# A helical minibinder against tubulin-specific chaperone A

The target is tubulin-specific chaperone A from Glomeromycetes.

Target sequence: MKPITRDCENLLRKENEELYISKRVLEKKIEELLDLQEQYKSYEVAMTRSLKESDGKVTQLSDSVAFFKSIIPDTRKAIASAEKSIDILENKC

Starting binder sequence: SEEEEEAEEEEEELMEELLFLAIQMTKNQMAMAYVMKKIMEKKQSDDSDTDDIKKISKRAKKLFKLGRELLDEMEEVVEKTEEFIEEMEELEEE

Predicted starting complex, target first:
Amino acid sequence: MKPITRDCENLLRKENEELYISKRVLEKKIEELLDLQEQYKSYEVAMTRSLKESDGKVTQLSDSVAFFKSIIPDTRKAIASAEKSIDILENKC
Amino acid sequence: SEEEEEAEEEEEELMEELLFLAIQMTKNQMAMAYVMKKIMEKKQSDDSDTDDIKKISKRAKKLFKLGRELLDEMEEVVEKTEEFIEEMEELEEE
């Protein structure tokens, strides 16, 4: 009879599941940050091209304002979520 | 005219500030992703050295703070840019 052995196996399986879930959550947060990074990079490339063409139009600044107004809240949320995920992982075992 | 030259200089400065901040945010987010991957790897490898994890977590939190500061600067420059656009639109109506 091994009821203690089964309890140990259940505890180990539960810990393994918790580690797997934490990894998936952190991977998702990393993906969100990298997606935002791609958007910032695409803006950088587009703006650099516009500056080389010497356009200098107010339209380019208006497009820039729209980009930053759209992405800043998403970036703030992603950073807060990433920090929360790190706090959970750091909080122990 | 002097007013047109000043407006072209401010326009260029605003565009350069926005571009600079986007570049810094790109670097900041790449660093965040790298540090977060390192924390994940140390947790999975059954690392018994909790001091290493604390050092790396402290590094991550500095990057998060820098990211929030960059966003605050972006909001300030966006506001300045909106004011500039309004001024330029008023000049065109004349």

All structures and binding outcomes here are computed predictions, and none has been measured experimentally.

## Contacts near the target's Phe68 and Lys23

Trial 1 makes the changes L18F, M40V and S57K. Binder Leu18 rests on the target's Phe68, Met40 lies against its Lys23, Leu26 and Glu27, and Ser57 grazes its Ile86 and Glu90. The predicted effect is neutral, so the starting sequence remains the working design. Phe18 adds target Leu61, Ser64 and Val65, and Lys57 meets Ile86, but Val40 loses Glu27 and binder Lys61 loses its salt bridge to Glu90. Gains and losses may cancel.

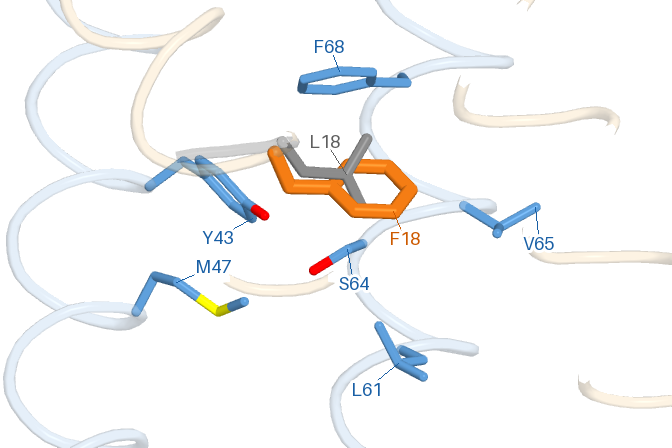
L18F near target Leu61, Val65 and Phe68, with the old side chain gray, the new one orange and target residues blue. Each close-up shows one of several predicted models, with close polar atoms joined by dashes; the description keeps to bonds found in a majority of the models.

Trial 2 combines Q44M, E75I and M88I. Binder Gln44 touches target Lys23, Glu75 touches Ile72 and pairs with Arg76, and Met88 touches Val58. The predicted effect is negligible, and the changes are dropped. Met44 adds target Leu19, Ile75 keeps only Ile72, and Ile88 hardly reaches Val58. The salt bridge from position 75 appears dispensable here.

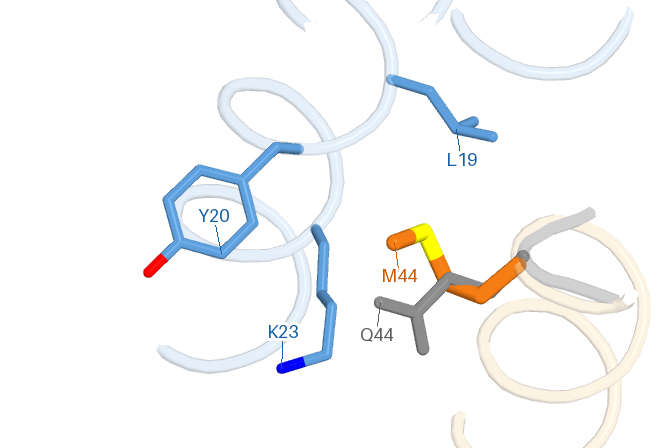
Q44M beside target Leu19, Tyr20 and Lys23.

In trial 3, L18S and M30Q replace binder Leu18, against target Phe68, and Met30, against Gln37. The predicted effect is positive, and this becomes the working design. Ser18 still touches Phe68, while Gln30 only brushes Gln37. Elsewhere, binder Glu12 gains a salt bridge to target Lys57, Met15 reaches Ser50 and Ala22 reaches Glu44, though Met25 leaves Thr75. A smaller residue at 18 may let the first helix settle differently, but neither change is tested alone.

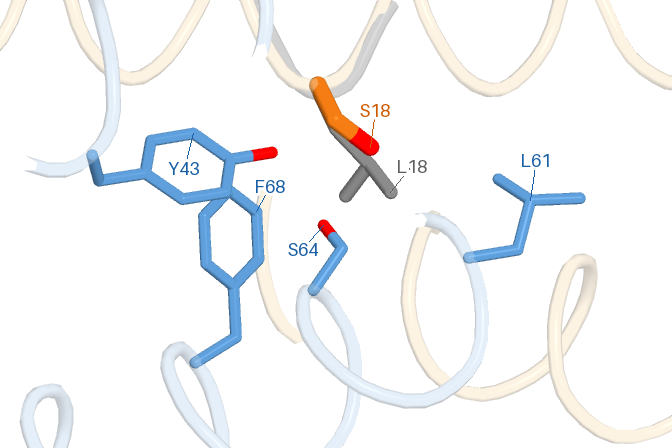
L18S among target Tyr43, Leu61, Ser64 and Phe68.

## The second helix and the patch around the target's Leu26

Trial 4 introduces K61P, L71F and E75R. Binder Lys61 forms salt bridges with target Asp87 and Glu90, Leu71 sits against Ile72, Thr75 and Arg76, and Glu75 contacts Ile72 and Arg76. The predicted effect is strongly negative, and the variant is discarded. The complex cannot be modelled reliably, so its contacts are unknown. Proline could disrupt the helix while removing salt bridges, Phe71 could crowd its site, and Arg75 could repel target Arg76.

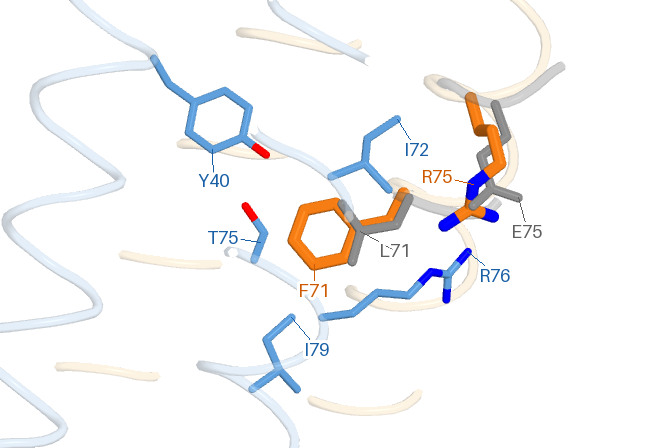
L71F and E75R laid onto the earlier design's pose, near target Ile72, Thr75 and Arg76.

Trial 5 tests M36Y and M40Y. Binder Met36 nestles among target Leu26, Lys29, Ile30, Leu33, Ala82 and Ile86, while Met40 touches Lys23 and Glu27. With a negative predicted effect, the pair is set aside. Tyr36 hydrogen-bonds to the backbone of target Ala82 but loses Ile30, and Tyr40 trades Glu27 for Leu26. Binder Ala22, Thr26 and Ala33 also lose contacts, suggesting that the rigid rings displace the helix.

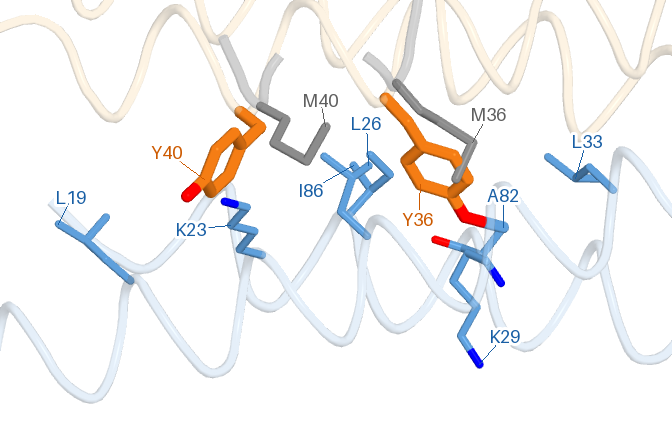
M36Y and M40Y near target Lys23, Leu26, Leu33 and Ala82.

Trial 6 pairs T81A with F84M. Binder Thr81 contacts target Leu61 and Val65, and Phe84 also contacts Leu61. The predicted effect is negative, and neither is kept. Both new residues touch Leu61, but Ala81 misses Val65, and binder Glu11 loses Leu61. Poorer enclosure of that leucine is a possible cause.

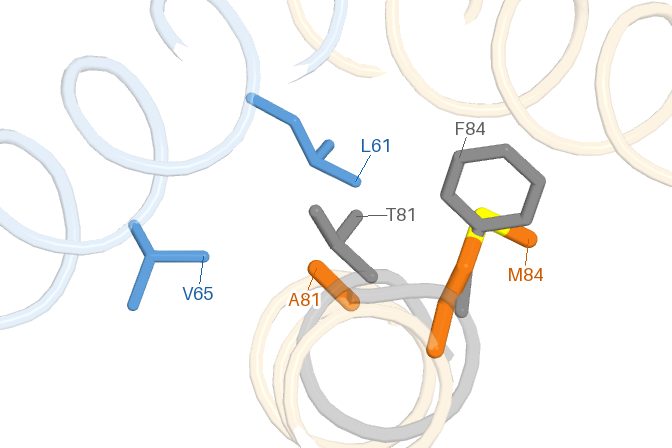
T81A and F84M beside target Leu61 and Val65.

Trial 7 applies Q30N and M40W. Binder Gln30 skims target Gln37, and Met40 lies on Lys23 and Glu27. The predicted effect is neutral, leaving the working design as it is. Asn30 stays marginal, and Trp40 touches target Lys23 and Leu26. Position 40 apparently has room for a ring, which points toward Tyr36 as the likelier problem in trial 5.

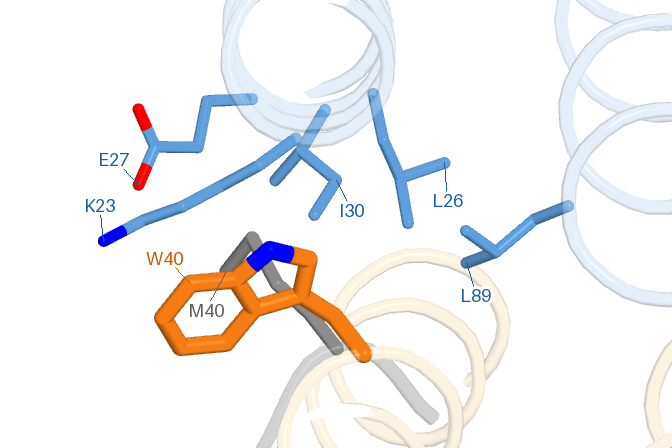
M40W near target Lys23, Leu26 and Glu27.

Trial 8 brings together M40I, K43F and I85P. Binder Met40 touches target Lys23 and Glu27, Lys43 touches Cys93 and hydrogen-bonds to the backbone of Leu89, and Ile85 rests on Leu61. Here the predicted effect is negative, and the changes are dropped. Ile40 contacts target Leu26 and Glu27, and Phe43 adds Leu19 without the hydrogen bond. Pro85 makes no stable contact, and binder Met15 loses Met47 and Ser50. Proline distorting the helix is a plausible, unisolated cause.

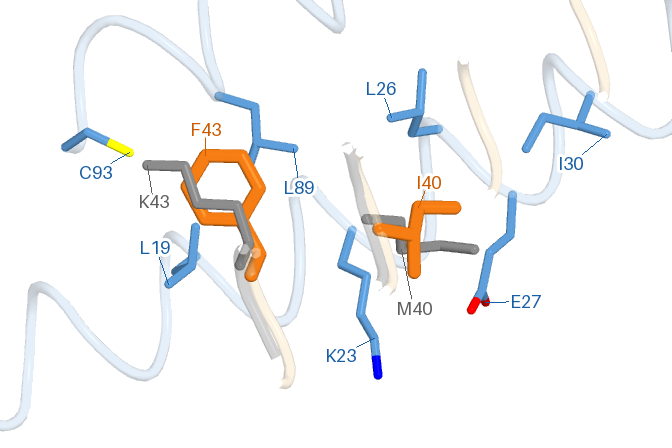
K43F and M40I near target Leu19, Leu26, Leu89 and Cys93.

## Along the binder's first helix

Trial 9 makes M15F and A22G. Binder Met15 reaches target Met47, Ser50, Leu51, Lys57, Gln60 and Leu61, and Ala22 fits against Tyr43 and Glu44. The predicted effect is negative, so both original residues stay. Phe15 keeps its neighbors except Lys57, Gly22 is nearly out of contact, and binder Glu12 loses its salt bridge. The ring may fit less well than flexible methionine, while glycine removes a methyl group and tends to destabilize helices.

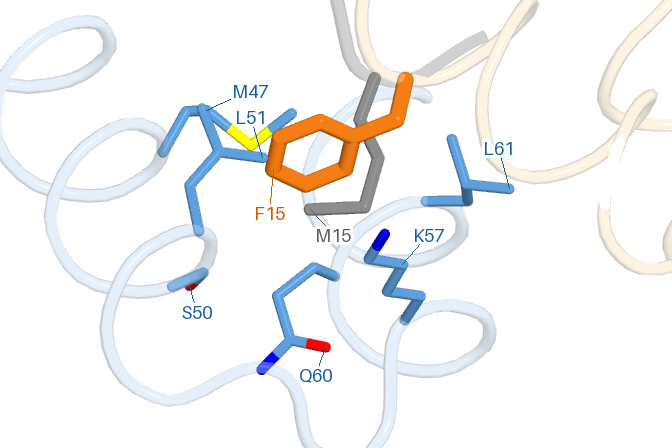
M15F among target Met47, Leu51, Lys57 and Leu61.

Trial 10 combines E11T, Q29L and T81S. Binder Glu11 touches target Lys57 and Leu61, and Thr81 touches Leu61 and Val65. Gln29 lies against target Leu36, Gln37 and Tyr40, hydrogen-bonding to the Gln37 backbone. The predicted effect is positive, and all three enter the working design. Leu29 gives up that bond but adds target Leu33, Thr11 adds Val58, and binder Met25 regains Thr75. Better nonpolar packing probably helps, though credit cannot be divided. Ser81 loses target Val65, so that loss alone is unlikely to explain trial 6.

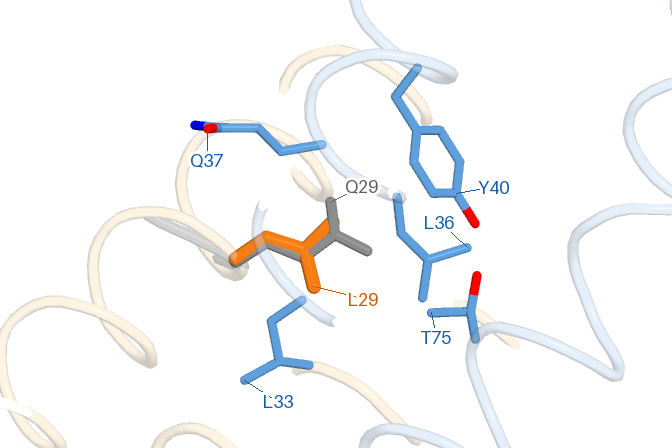
Q29L against target Leu33, Leu36, Gln37 and Tyr40.

Trial 11 tests E12K, S57I and E75D. Binder Glu12 pairs with target Lys57, Ser57 grazes Ile86 and Glu90, and Glu75 contacts Ile72 and Arg76. The predicted effect is negligible, and nothing is carried forward. Lys12 trades the salt bridge for contact with target Leu51, Ile57 meets Ile86 and Glu90 more fully, and Asp75 preserves both contacts. The shorter acid seems adequate.

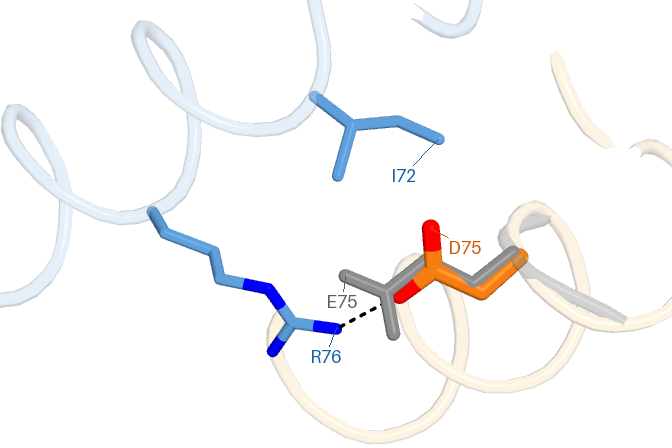
E75D beside target Ile72 and Arg76.

Trial 12 uses M40V and S57I. Binder Met40 now touches target Lys23, Leu26 and Glu27, while Ser57 skims Ile86 and Glu90. Again the predicted effect is neutral, and the working design stands. Val40 loses Glu27, and Ile57 fills in against Ile86 and Glu90. Both positions seem permissive.

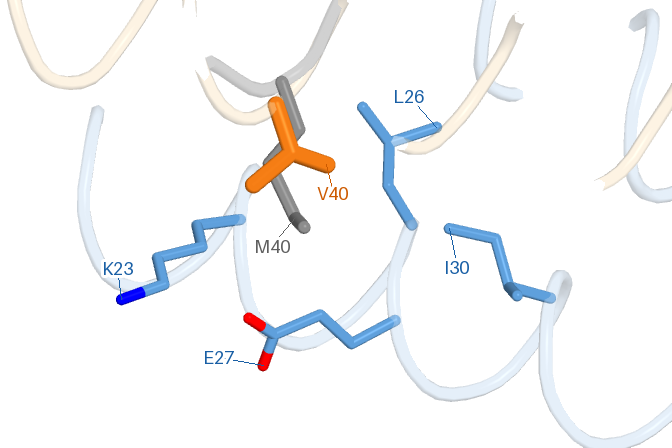
M40V near target Lys23, Leu26 and Glu27.

Trial 13 introduces E12K, T50K and E90A. Binder Glu12 forms its salt bridge with target Lys57, Thr50 brushes Cys93, and Glu90 has no consistent partner. The changes have a neutral predicted effect and are not kept. Lys12 only skims target Leu51, and Lys50 and Ala90 add no contacts. As in trial 11, reversing the charge at 12 is tolerated, perhaps because the salt bridge is exposed to water.

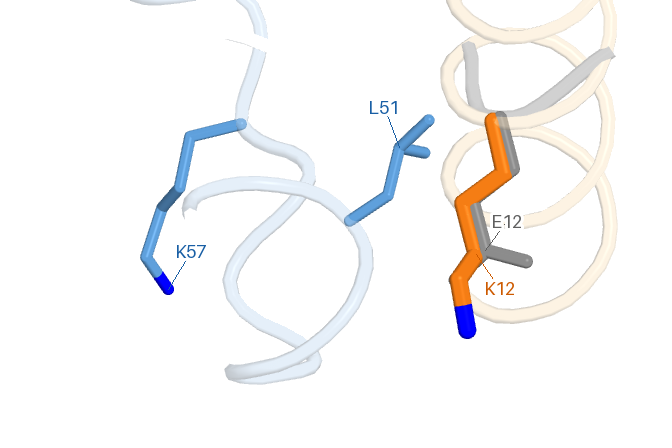
E12K near target Leu51 and Lys57.

Trial 14 pairs M15N with A22G. Binder Met15 contacts target Met47, Ser50, Leu51, Lys57 and Leu61, and Ala22 contacts Tyr43 and Glu44. The predicted effect is negative, and the pair is rejected. Asn15 hydrogen-bonds to the backbone of target Lys57 and Leu61 but leaves Met47, Ser50 and Leu51, while Gly22 makes only glancing contact. The polar bonds may not repay the lost packing, although A22G, shared with trial 9, could be responsible.

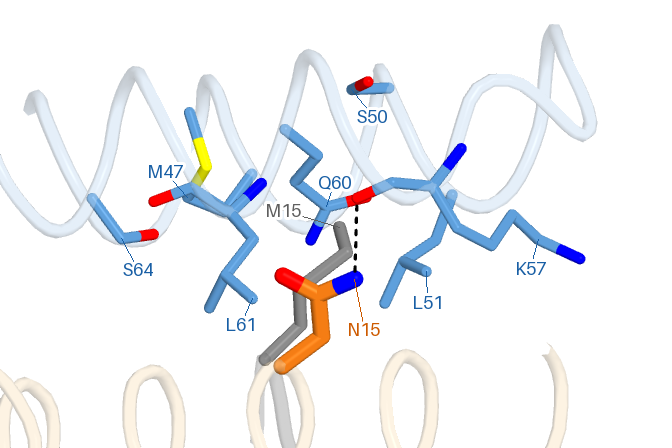
M15N among target Met47, Leu51, Lys57 and Leu61.

Trial 15 applies T26G and E75D. Binder Thr26 touches target Lys41 and hydrogen-bonds with Gln37 and Glu44, and Glu75 contacts Ile72 and Arg76. The predicted effect is neutral, so the working design is retained. Gly26 only grazes target Gln37 and Tyr40, while Asp75 keeps its salt bridge. The contacts do not explain why losing threonine costs so little.

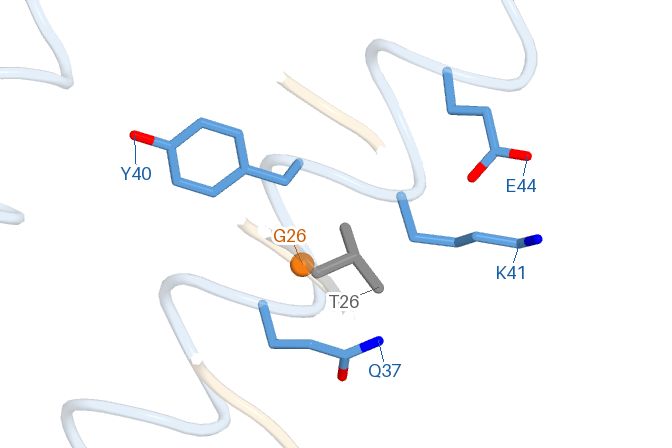
T26G near target Gln37, Tyr40, Lys41 and Glu44.

## Around the target's Ile86 and Leu61

Trial 16 makes M36L and E75D. Binder Met36 sits among target Leu26, Lys29, Ile30, Leu33 and Ala82, and Glu75 contacts Ile72 and Arg76. With a negligible predicted effect, neither is adopted. Leu36 touches target Leu26, Ile30 and Ile86, and Asp75 behaves as before. An aliphatic side chain seems to suit this pocket even when its exact partners differ.

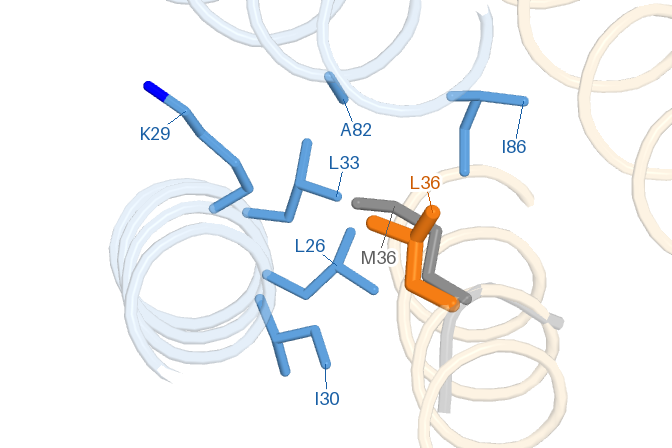
M36L among target Leu26, Ile30, Leu33 and Ile86.

Trial 17 combines L14A, I39L and F64L. Binder Leu14 touches target Leu61, Ile39 touches Ile86, and Phe64 covers Ile79, Ala82, Glu83 and Ile86. The predicted effect is negative, and the variant is discarded. Leu39 adds target Leu89, but Ala14 scarcely reaches Leu61 and Leu64 loses Ile86. Shrinking these two side chains probably leaves nonpolar surface less well covered.

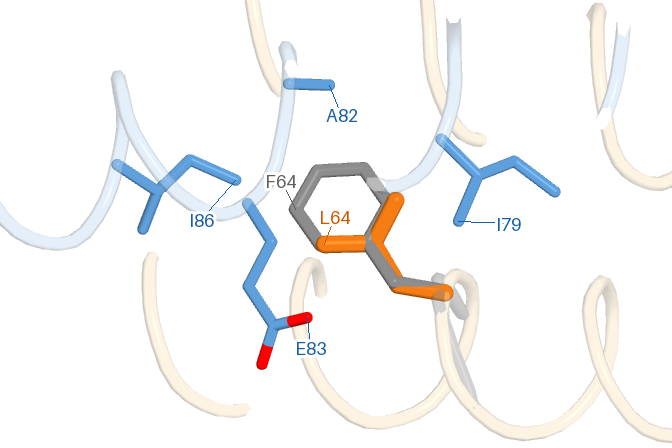
F64L against target Ile79, Ala82, Glu83 and Ile86.

Trial 18 joins M15N and A22G with K43M. Binder Met15 and Ala22 start with the contacts given in trial 14, and Lys43 touches target Leu19, Leu89 and Cys93. The predicted effect is neutral, and the working design stays. Asn15 repeats its backbone hydrogen bonds and this time retains target Leu51, Gly22 remains marginal, and Met43 touches Leu19 and Leu89. Since only K43M distinguishes this from trial 14, it may offset the other changes, perhaps by removing a charge beside leucines.

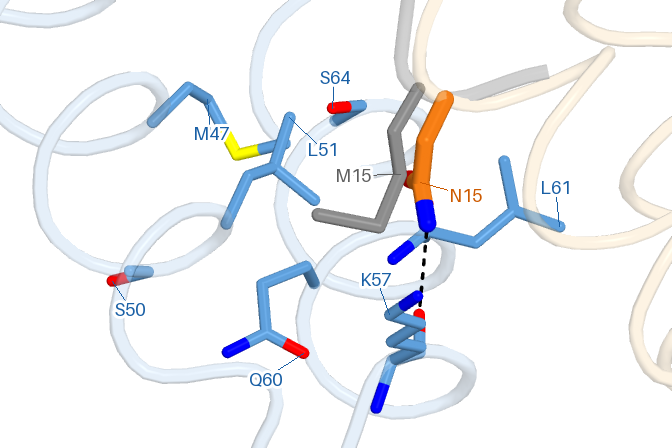
M15N near target Leu51, Lys57 and Leu61.

## What the target wants from a binder

The best design overall comes from trial 10. It carries E11T, L18S, Q29L, M30Q and T81S, and is predicted to bind better than the start, with a confidently modelled interface.

Final binder sequence: SEEEEEAEEETEELMEESLFLAIQMTKNLQAMAYVMKKIMEKKQSDDSDTDDIKKISKRAKKLFKLGRELLDEMEEVVEKSEEFIEEMEELEEE

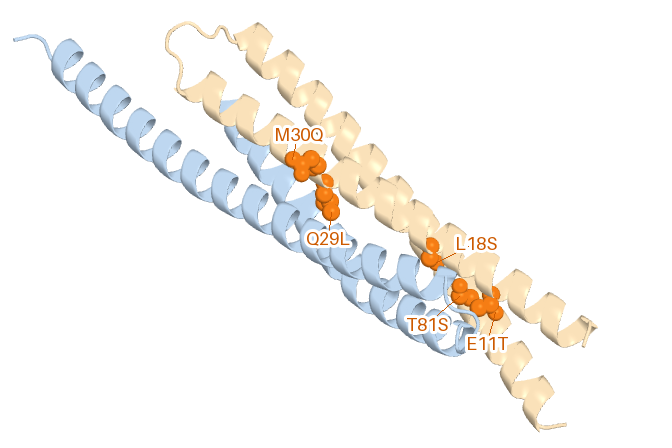
The whole final complex, with the target pale blue, the binder pale orange and the side chains that differ from the start as orange spheres.

The predictions favor nonpolar packing along both binder helices. Leu14, Met15, Phe84 and Ile85 surround the target's Leu61. Leu29 covers its Leu33, Leu36 and Tyr40, methionine or leucine at 36 fills the pocket by its Leu26 and Ile30, and Phe64 spans its Ile79 to Ile86. Smaller or polar residues suit binder positions 11, 18, 30 and 81, and alanine suits 22, although these preferences all come from combined changes.

Binder Lys61, Arg68, Asp72 and Glu82 complement the target's charges in the model, but the salt bridges from positions 12 and 75 appear optional. Positions 40 and 57 tolerate varied side chains.

The predictions argue against proline within the second helix, tyrosine at 36, and trimming Leu14 and Phe64 together. They also counsel caution with glycine at 22, replacements for Met15, Ala81 paired with Met84, and Phe71 paired with arginine at 75, opposite the target's Arg76.